Client: How does a binder grip a helical surface that mixes positively charged side chains with an aromatic ring and small polar groups? The target is the CRISPR system Cms protein Csm2 from Clostridia, and the design is an 81-residue minibinder.

Target sequence: MSDWKKQLQGYKDKQGNRNQPHQGKRDKNDMGYQRYTTPGLPDGYLSKGYFDDQGCLLEILLTETASKIAKSFGSNMNNSQLRRFYGHAKTAEKSYAFSGDERKFINDIKALDSFVAEAKGKDKVPQIFYDFINVNVAKANSLKDIKQGFLPHFQAVVAYFTYHYPKSK

Starting binder: GLEEIIAEYSRKQKILFNVEFDVEDLADEAADLEEEDAGGEVKEKIRQIRLEIKKKAKEITELKKQIEDLVAEKKEWKRRQ

A model of the two together, with the target as the first chain:
Amino acid sequence: MSDWKKQLQGYKDKQGNRNQPHQGKRDKNDMGYQRYTTPGLPDGYLSKGYFDDQGCLLEILLTETASKIAKSFGSNMNNSQLRRFYGHAKTAEKSYAFSGDERKFINDIKALDSFVAEAKGKDKVPQIFYDFINVNVAKANSLKDIKQGFLPHFQAVVAYFTYHYPKSK
Amino acid sequence: GLEEIIAEYSRKQKILFNVEFDVEDLADEAADLEEEDAGGEVKEKIRQIRLEIKKKAKEITELKKQIEDLVAEKKEWKRRQ
């Protein structure tokens, strides 16, 4: 897995000095360094998970960070697609409230990874939204992470997206 | 059994969410078309969309009833334990 990281961005590769016109980016391949660092997401996003040292949800995940992430999705993000992913997560929560099956709930949330990969492959969502889902799913390892971390944070992101892009469908 | 009731509840909640979401998409599409030049072809497309919405609204009502029945089934199952 880590080996393909060189390959992933190696296509952009040419890192001497120039700006490759067709790639348009300066690929600095720091192999193995900051694999969880993603362009467009805040530096250190979720590096300490969702909670402060007292176990409380980090306030910035409901406010400034959520707003910045939502804005970063850009006008290429469709509000309908955004709400679809959040709605799938909330449907999983309804099923959990009915069943009490924590393991299934966590697995349902983890399955968002494959749903977002399909949407990205169909060009329905921007890369940064794909990255947002991937990072959050990687951190969603307990009932507390999901119910008290991911879901409130995701809800805030959805709300700020409407604020930033009120005419998005 | 309980496992079957739980599995069916989860399945129907997913279907309900998808159908409700489809209705929102169709309603948005119809609204966009209403703001375009209203040719006969566009008006017919809007009519077809509204018929599809009506069909899906019936499905939503049926799904909600079935989910309510599953909630009642689970309550009865627990009472018998």

Consultant: It has to balance charge pairing and hydrogen bonds against the cost of taking polar groups out of water. The structures and effects we discuss are all computed predictions, judged at the interface, rather than measurements. Each variant is compared with the baseline, the best design so far.

Client: In the binder's first helix, Ser10 hydrogen-bonds to target Ser95 and Lys104. What does Ser10 to Asp do?

Consultant: It is expected to enhance affinity, and it joins the baseline. The binder shifts, and Asp10 keeps the hydrogen bond to Ser95 while forming a salt bridge with Lys104. That pairing probably outweighs repulsion from the target's nearby Asp108.

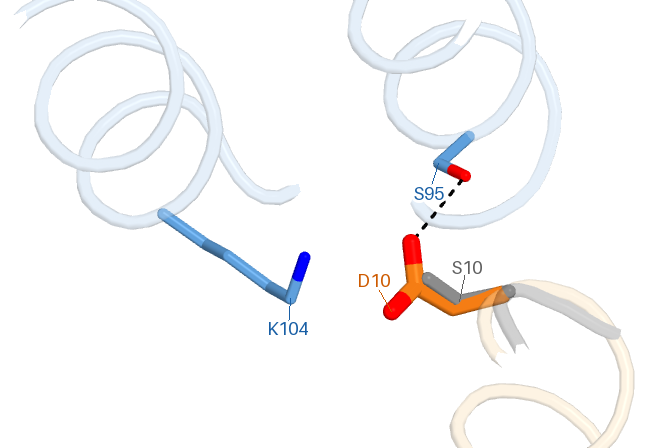
Ser10 to Asp, with the old side chain in gray, the new one in orange, and target Ser95 and Lys104 in blue. Throughout, dashed lines are the polar contacts of just the one model drawn; some don't hold up in repeat predictions, and the text doesn't count them.

Client: What about Ala57 to Leu, in the second helix, where the alanine has no stable contact with the target?

Consultant: That variant ranks worse, so Ala57 stays. Leucine finds no lasting partner either, and the contacts don't explain the loss.

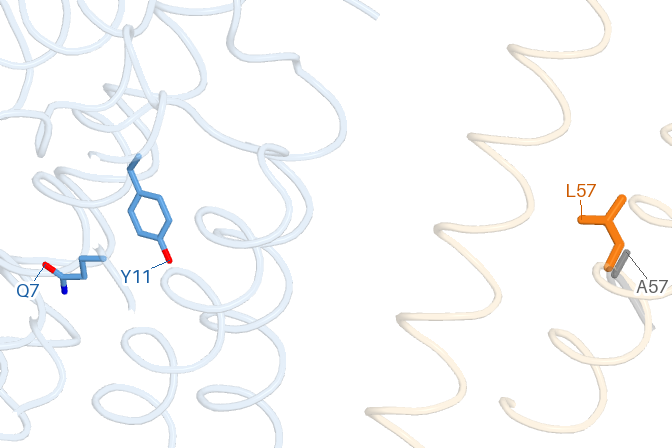
Ala57 to Leu, shown with target Gln7 and Tyr11.

Client: Binder Arg50, on the same helix, also lacks a regular partner. How does Arg50 to Lys fare?

Consultant: Computed binding is essentially unchanged, and the baseline stands. Lysine keeps the positive charge and likewise has no hold on the target, so the interface presumably sees little difference.

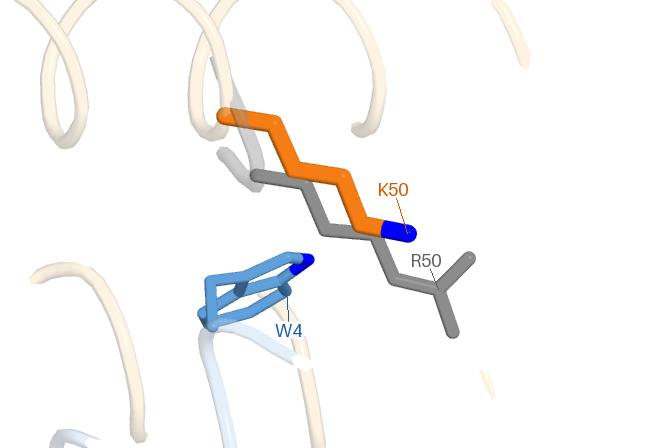
Arg50 to Lys, shown with target Trp4.

Client: Take Lys54 to Arg with Lys74 to Arg, both in the second helix. Lys54 makes no consistent contact, while Lys74 lies against target Phe98 and hydrogen-bonds to its backbone.

Consultant: The predicted effect is negative, and both lysines stay. Arg74 reproduces the interactions with Phe98, and Arg54 remains unengaged. The contacts offer no explanation, and neither mutation can be blamed alone.

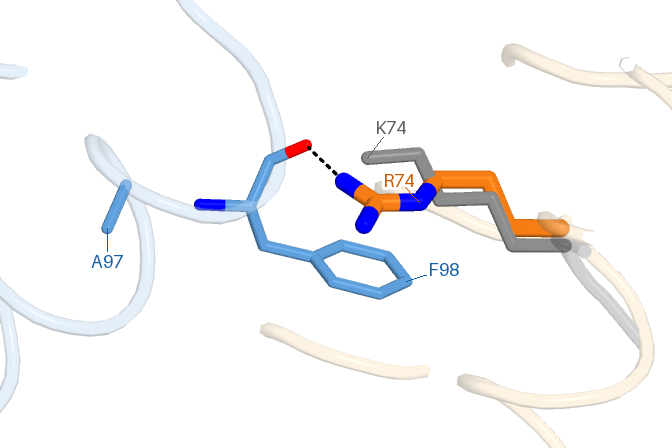
Lys74 to Arg, shown with target Ala97 and Phe98.

Client: And Phe21 to Ile with Arg50 to Ala? Phe21, in the first helix, rests against target Ser80, Arg83 and Arg84, whereas Arg50 has no steady partner.

Consultant: The pair ranks about the same and is not kept. The binder moves, with Ile21 against both arginines and Ala50 meeting target Asp3 and Trp4. Binder Phe17 loses target His88, but binder Lys14, Asn18 and Asp25 gain interactions with target Thr91, Arg84 and Arg83, respectively. The gains and losses may cancel.

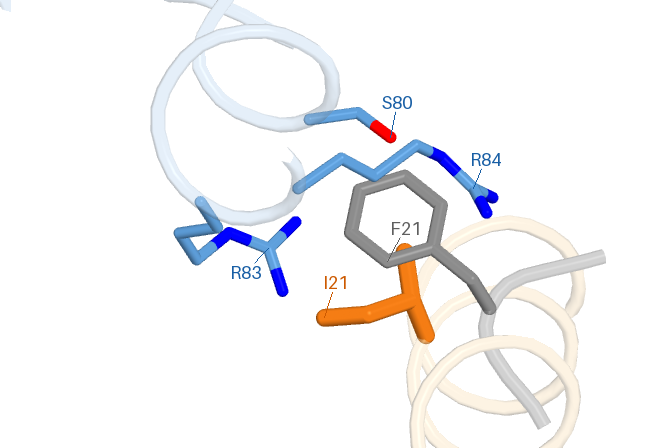
Phe21 to Ile, shown with target Ser80, Arg83 and Arg84.

Client: In the first helix, Phe17 covers target Arg84, Gly87 and His88, and Glu24 forms a salt bridge with target Arg83. What comes of Phe17 to Ile plus Glu24 to Gln?

Consultant: Little change in affinity is expected, so the baseline holds. In a shifted arrangement, Ile17 only grazes target His88 and Thr91, Gln24 has no stable contact, and binder Phe21 leaves target Ser80. Why these losses cost so little is unclear.

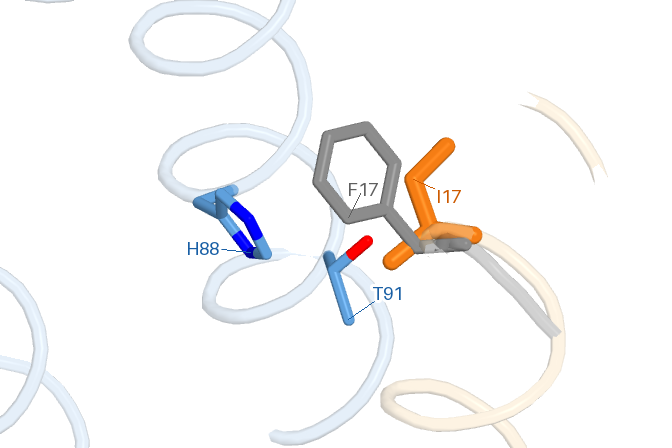
Phe17 to Ile, shown with target His88 and Thr91.

Client: Suppose the only mutation is Phe21 to Arg, replacing the ring that lies against target Ser80, Arg83 and Arg84.

Consultant: Computed binding goes down sharply, and the variant is dropped. Arg21 hydrogen-bonds to Ser80 but brings its positive charge up against Arg83. The binder shifts, and its Asp25 loses a hydrogen bond to Ser80 and a salt bridge with Arg84. Putting a charge where a nonpolar group sat, especially a repelling one, is the likely cause.

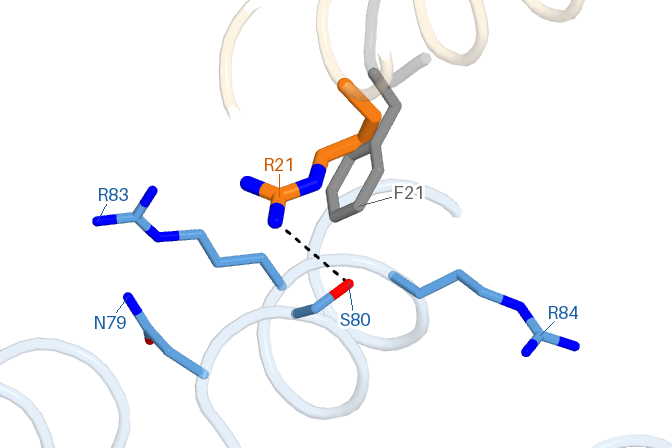
Phe21 to Arg, shown with target Asn79, Ser80, Arg83 and Arg84.

Client: Val71, in the second helix, just brushes target Phe98. What happens with Val71 to Trp?

Consultant: The predicted effect is neutral, and valine stays. Trp71 does settle against Phe98, but the binder moves and its Asp10 fits less closely against target Ser95, while some like charges separate. The extra ring contact seems to bring no net benefit.

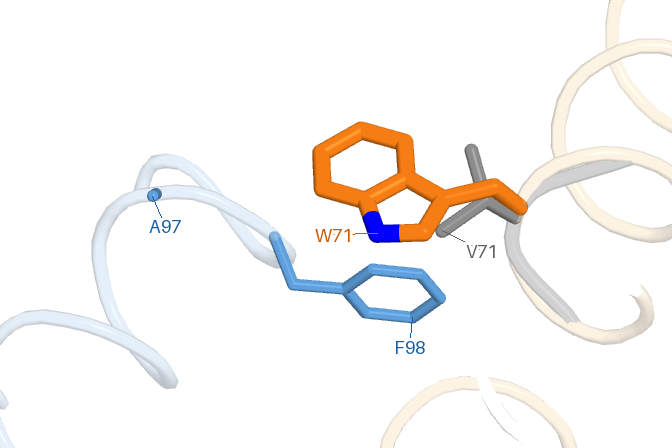
Val71 to Trp, shown with target Ala97 and Phe98.

Client: How about Ile6 to Tyr, early in the first helix, where isoleucine sits against target Phe98 and Ser99?

Consultant: This variant ranks better, so Tyr6 joins Asp10 in the baseline. Tyrosine touches the same residues, and binder Val71 now closes against Phe98. A broad aromatic side chain plausibly fits around the target's ring more snugly than a branched one.

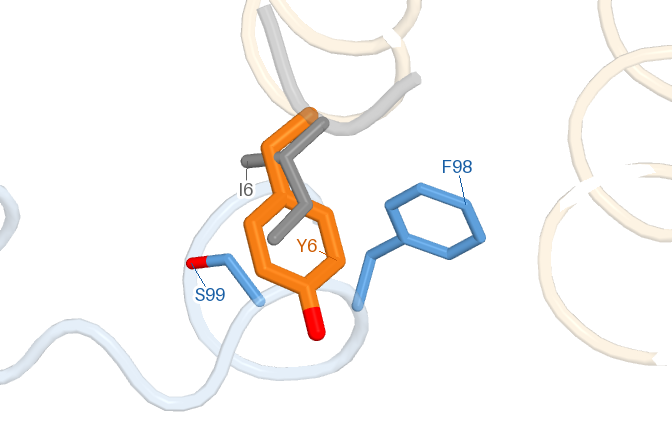
Ile6 to Tyr, shown with target Phe98 and Ser99.

Client: Consider Tyr6 to Gln together with Asn18 to His. Tyr6 contacts target Phe98 and Ser99, and Asn18, farther along that helix, lightly touches target Arg84 and His88.

Consultant: Together they are expected to reduce affinity greatly, and neither is kept. Gln6 still meets Phe98 and hydrogen-bonds to target Ser95, while His18 leans on Arg84. The binder shifts and gains salt bridges elsewhere, but its Tyr9 and Asp10 lose their close fit against Ser95. Losing nonpolar surface beside Phe98 may be responsible, though His18 could contribute.

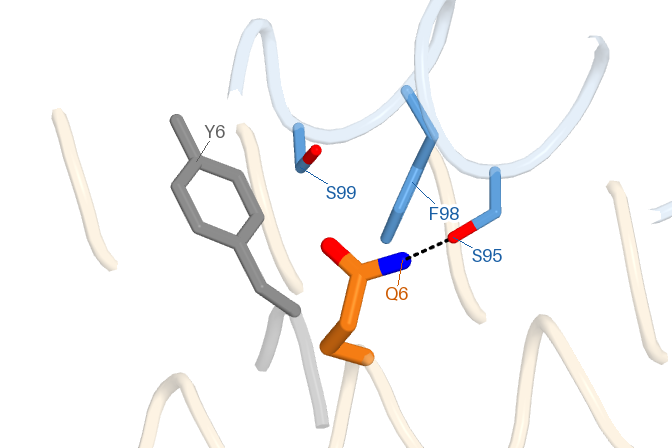
Tyr6 to Gln, shown with target Ser95, Phe98 and Ser99.

Client: Lys14, in the first helix, sits near the like charge of target Lys104. What of Lys14 to Ala combined with Phe21 to Asp, which removes the ring from target Ser80, Arg83 and Arg84?

Consultant: The predicted effect is strongly negative, leaving the baseline as it is. Ala14 touches target Asp3 and Asp21 forms a salt bridge with Arg83, yet binder Tyr9 and Asp10 loosen against target Ser95. The bridge may not repay the cost of stripping water from a carboxylate, although the two mutations aren't separated here.

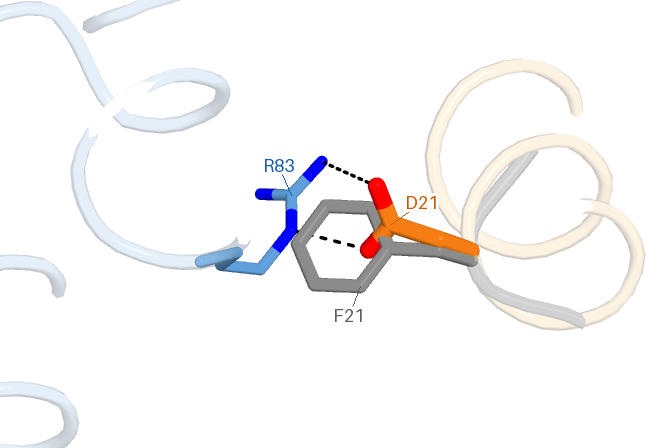
Phe21 to Asp, shown with target Arg83.

Client: At those same positions, with the same starting neighbors, what do Lys14 to Phe and Phe21 to Ala give?

Consultant: Computed binding goes up, and both enter the baseline. Phe14 lies across target His88, Thr91 and Ala92, and binder Phe17 also reaches Thr91. Ala21 touches target Arg84, with a backbone hydrogen bond between them. Trading a repelled charge for a well-seated ring probably helps, as may keeping position 21 uncharged, but the credit belongs to the pair.

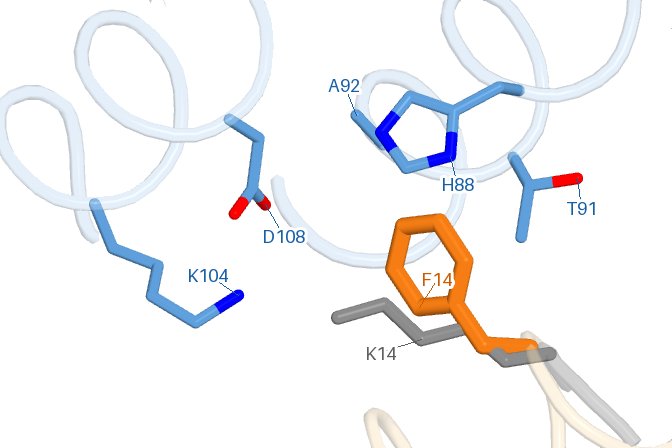
Lys14 to Phe, shown with target His88, Thr91, Ala92, Lys104 and Asp108.

Client: What about Ala31 to Thr with Lys74 to Val? Ala31, in the first helix, skims target Lys169, and Lys74 has its contact and backbone hydrogen bond with target Phe98.

Consultant: That combination ranks worse and is set aside. Thr31 has no lasting contact, and Val74 still touches Phe98 but its side chain cannot donate the hydrogen bond. The binder shifts, drawing its Ile5 off Phe98. A looser hold on that residue is a reasonable guess, though neither mutation is isolated.

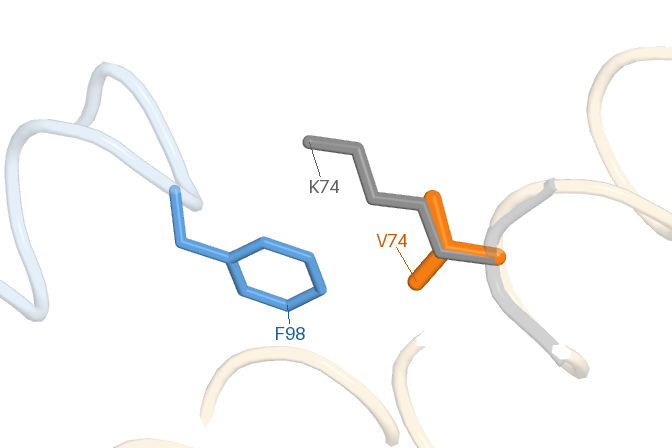
Lys74 to Val, shown with target Phe98.

Client: And Ala31 to Gly alone, given that slight touch on target Lys169?

Consultant: Computed binding stays level, and alanine remains. Gly31 makes no regular contact, which suggests that the methyl group adds little to the interface.

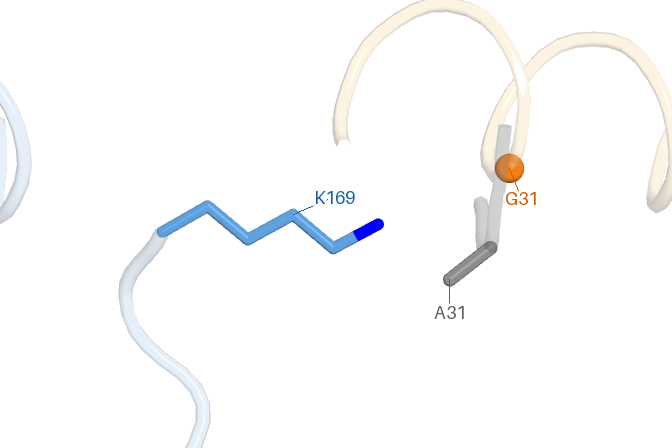
Ala31 to Gly, shown with target Lys169.

Client: Binder Asp10 hydrogen-bonds to target Ser95 and pairs with Lys104, close to Asp108. What follows from Asp10 to Gly?

Consultant: The mutation is expected to reduce affinity, so Asp10 is retained. Glycine scarcely reaches Ser95, and binder Phe17 loses target Thr91. Giving up the salt bridge and hydrogen bond apparently costs more than relief from Asp108 returns. Glycine also tends to destabilize helices.

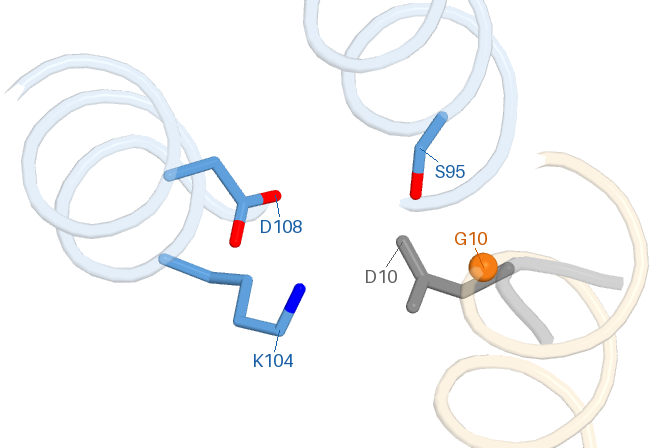
Asp10 to Gly, shown with target Ser95, Lys104 and Asp108.

Client: Binder Val71 now rests against target Phe98. How does Val71 to Asp compare?

Consultant: It ranks about even with the baseline and is not adopted. Asp71 touches Phe98 as well. Since tryptophan also makes little difference, this position appears tolerant of both size and charge.

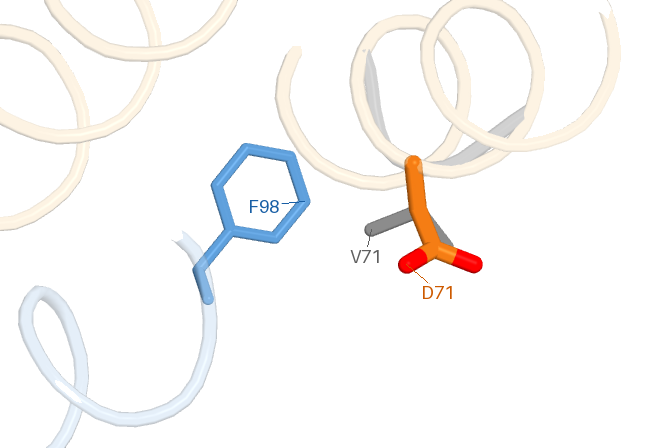
Val71 to Asp, shown with target Phe98.

Client: What happens with Asp10 to Tyr plus Leu70 to Arg? Asp10 engages target Ser95 and Lys104, while Leu70, in the second helix, is only in glancing contact with target Phe98.

Consultant: The predicted effect is negative, and neither is carried forward. Arg70 remains marginal. The binder repositions, with Tyr10 hydrogen-bonding to target His88 and lying against Thr91 and Ala92. Binder Phe14 and Phe17 find new neighbors, but Phe14 loses Ala92 and Phe17 loses target Arg84 and His88. The missing salt bridge and displaced rings may explain the decline, though Arg70 could play a part.

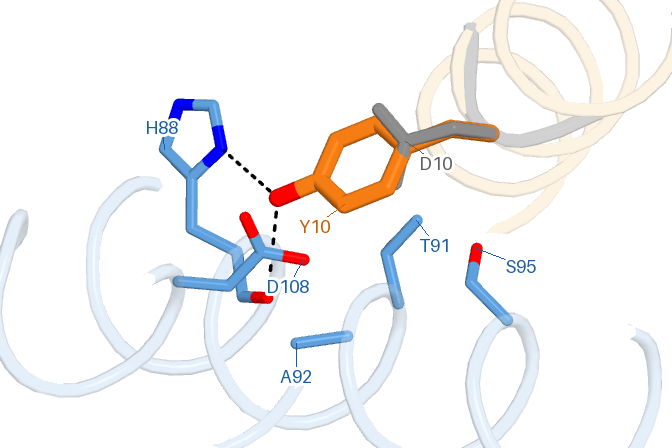
Asp10 to Tyr, shown with target His88, Thr91, Ala92, Ser95 and Asp108.

Client: Which design comes out best overall?

Consultant: The one carrying Ile6 to Tyr, Ser10 to Asp, Lys14 to Phe and Phe21 to Ala. It ranks far better than the start, and its interface is predicted with confidence.

Final binder: GLEEIYAEYDRKQFILFNVEADVEDLADEAADLEEEDAGGEVKEKIRQIRLEIKKKAKEITELKKQIEDLVAEKKEWKRRQ

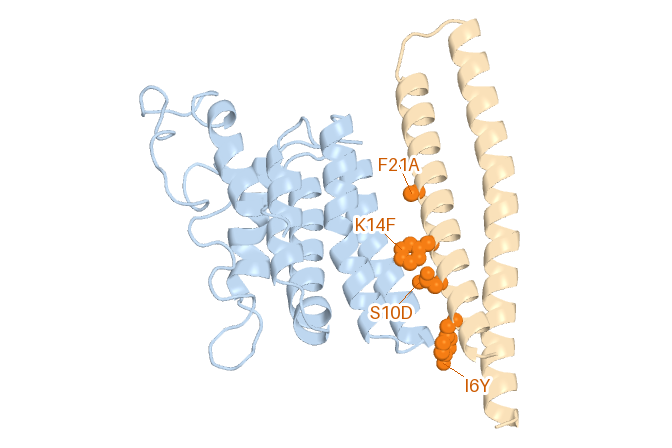
The final complex, with the target in pale blue, the binder in pale orange, and side chains that differ from the start as orange spheres.

Client: So what does this target want from a binder?

Consultant: The predictions favor a long helix with aromatic and acidic side chains in distinct places. At one end, binder Ile5, Tyr6 and Tyr9 gather around target Phe98, with tyrosine preferred to isoleucine at position 6, and Lys74 reaches the Phe98 backbone from the second helix. Position 10 favors aspartate, pairing with target Lys104 and hydrogen-bonding to Ser95.

In the middle, binder Phe14 and Phe17 cover the target surface around His88 and Thr91, and position 21 does best uncharged, with alanine sufficient alongside Phe14. Beyond that, binder Asp22, Glu24, Asp25, Asp28 and Asp32 form salt bridges across target Arg83, Arg84 and Lys169, though their individual value is untested, and Phe17 and Glu24 can be replaced together with little predicted change.

The predictions argue against arginine at binder position 21 and glycine at 10. On the weaker evidence of paired mutations, they also discourage aspartate at 21, glutamine at 6, tyrosine at 10 and replacing Lys74. Positions 31, 50 and 71 offer no predicted gain among the substitutions tried.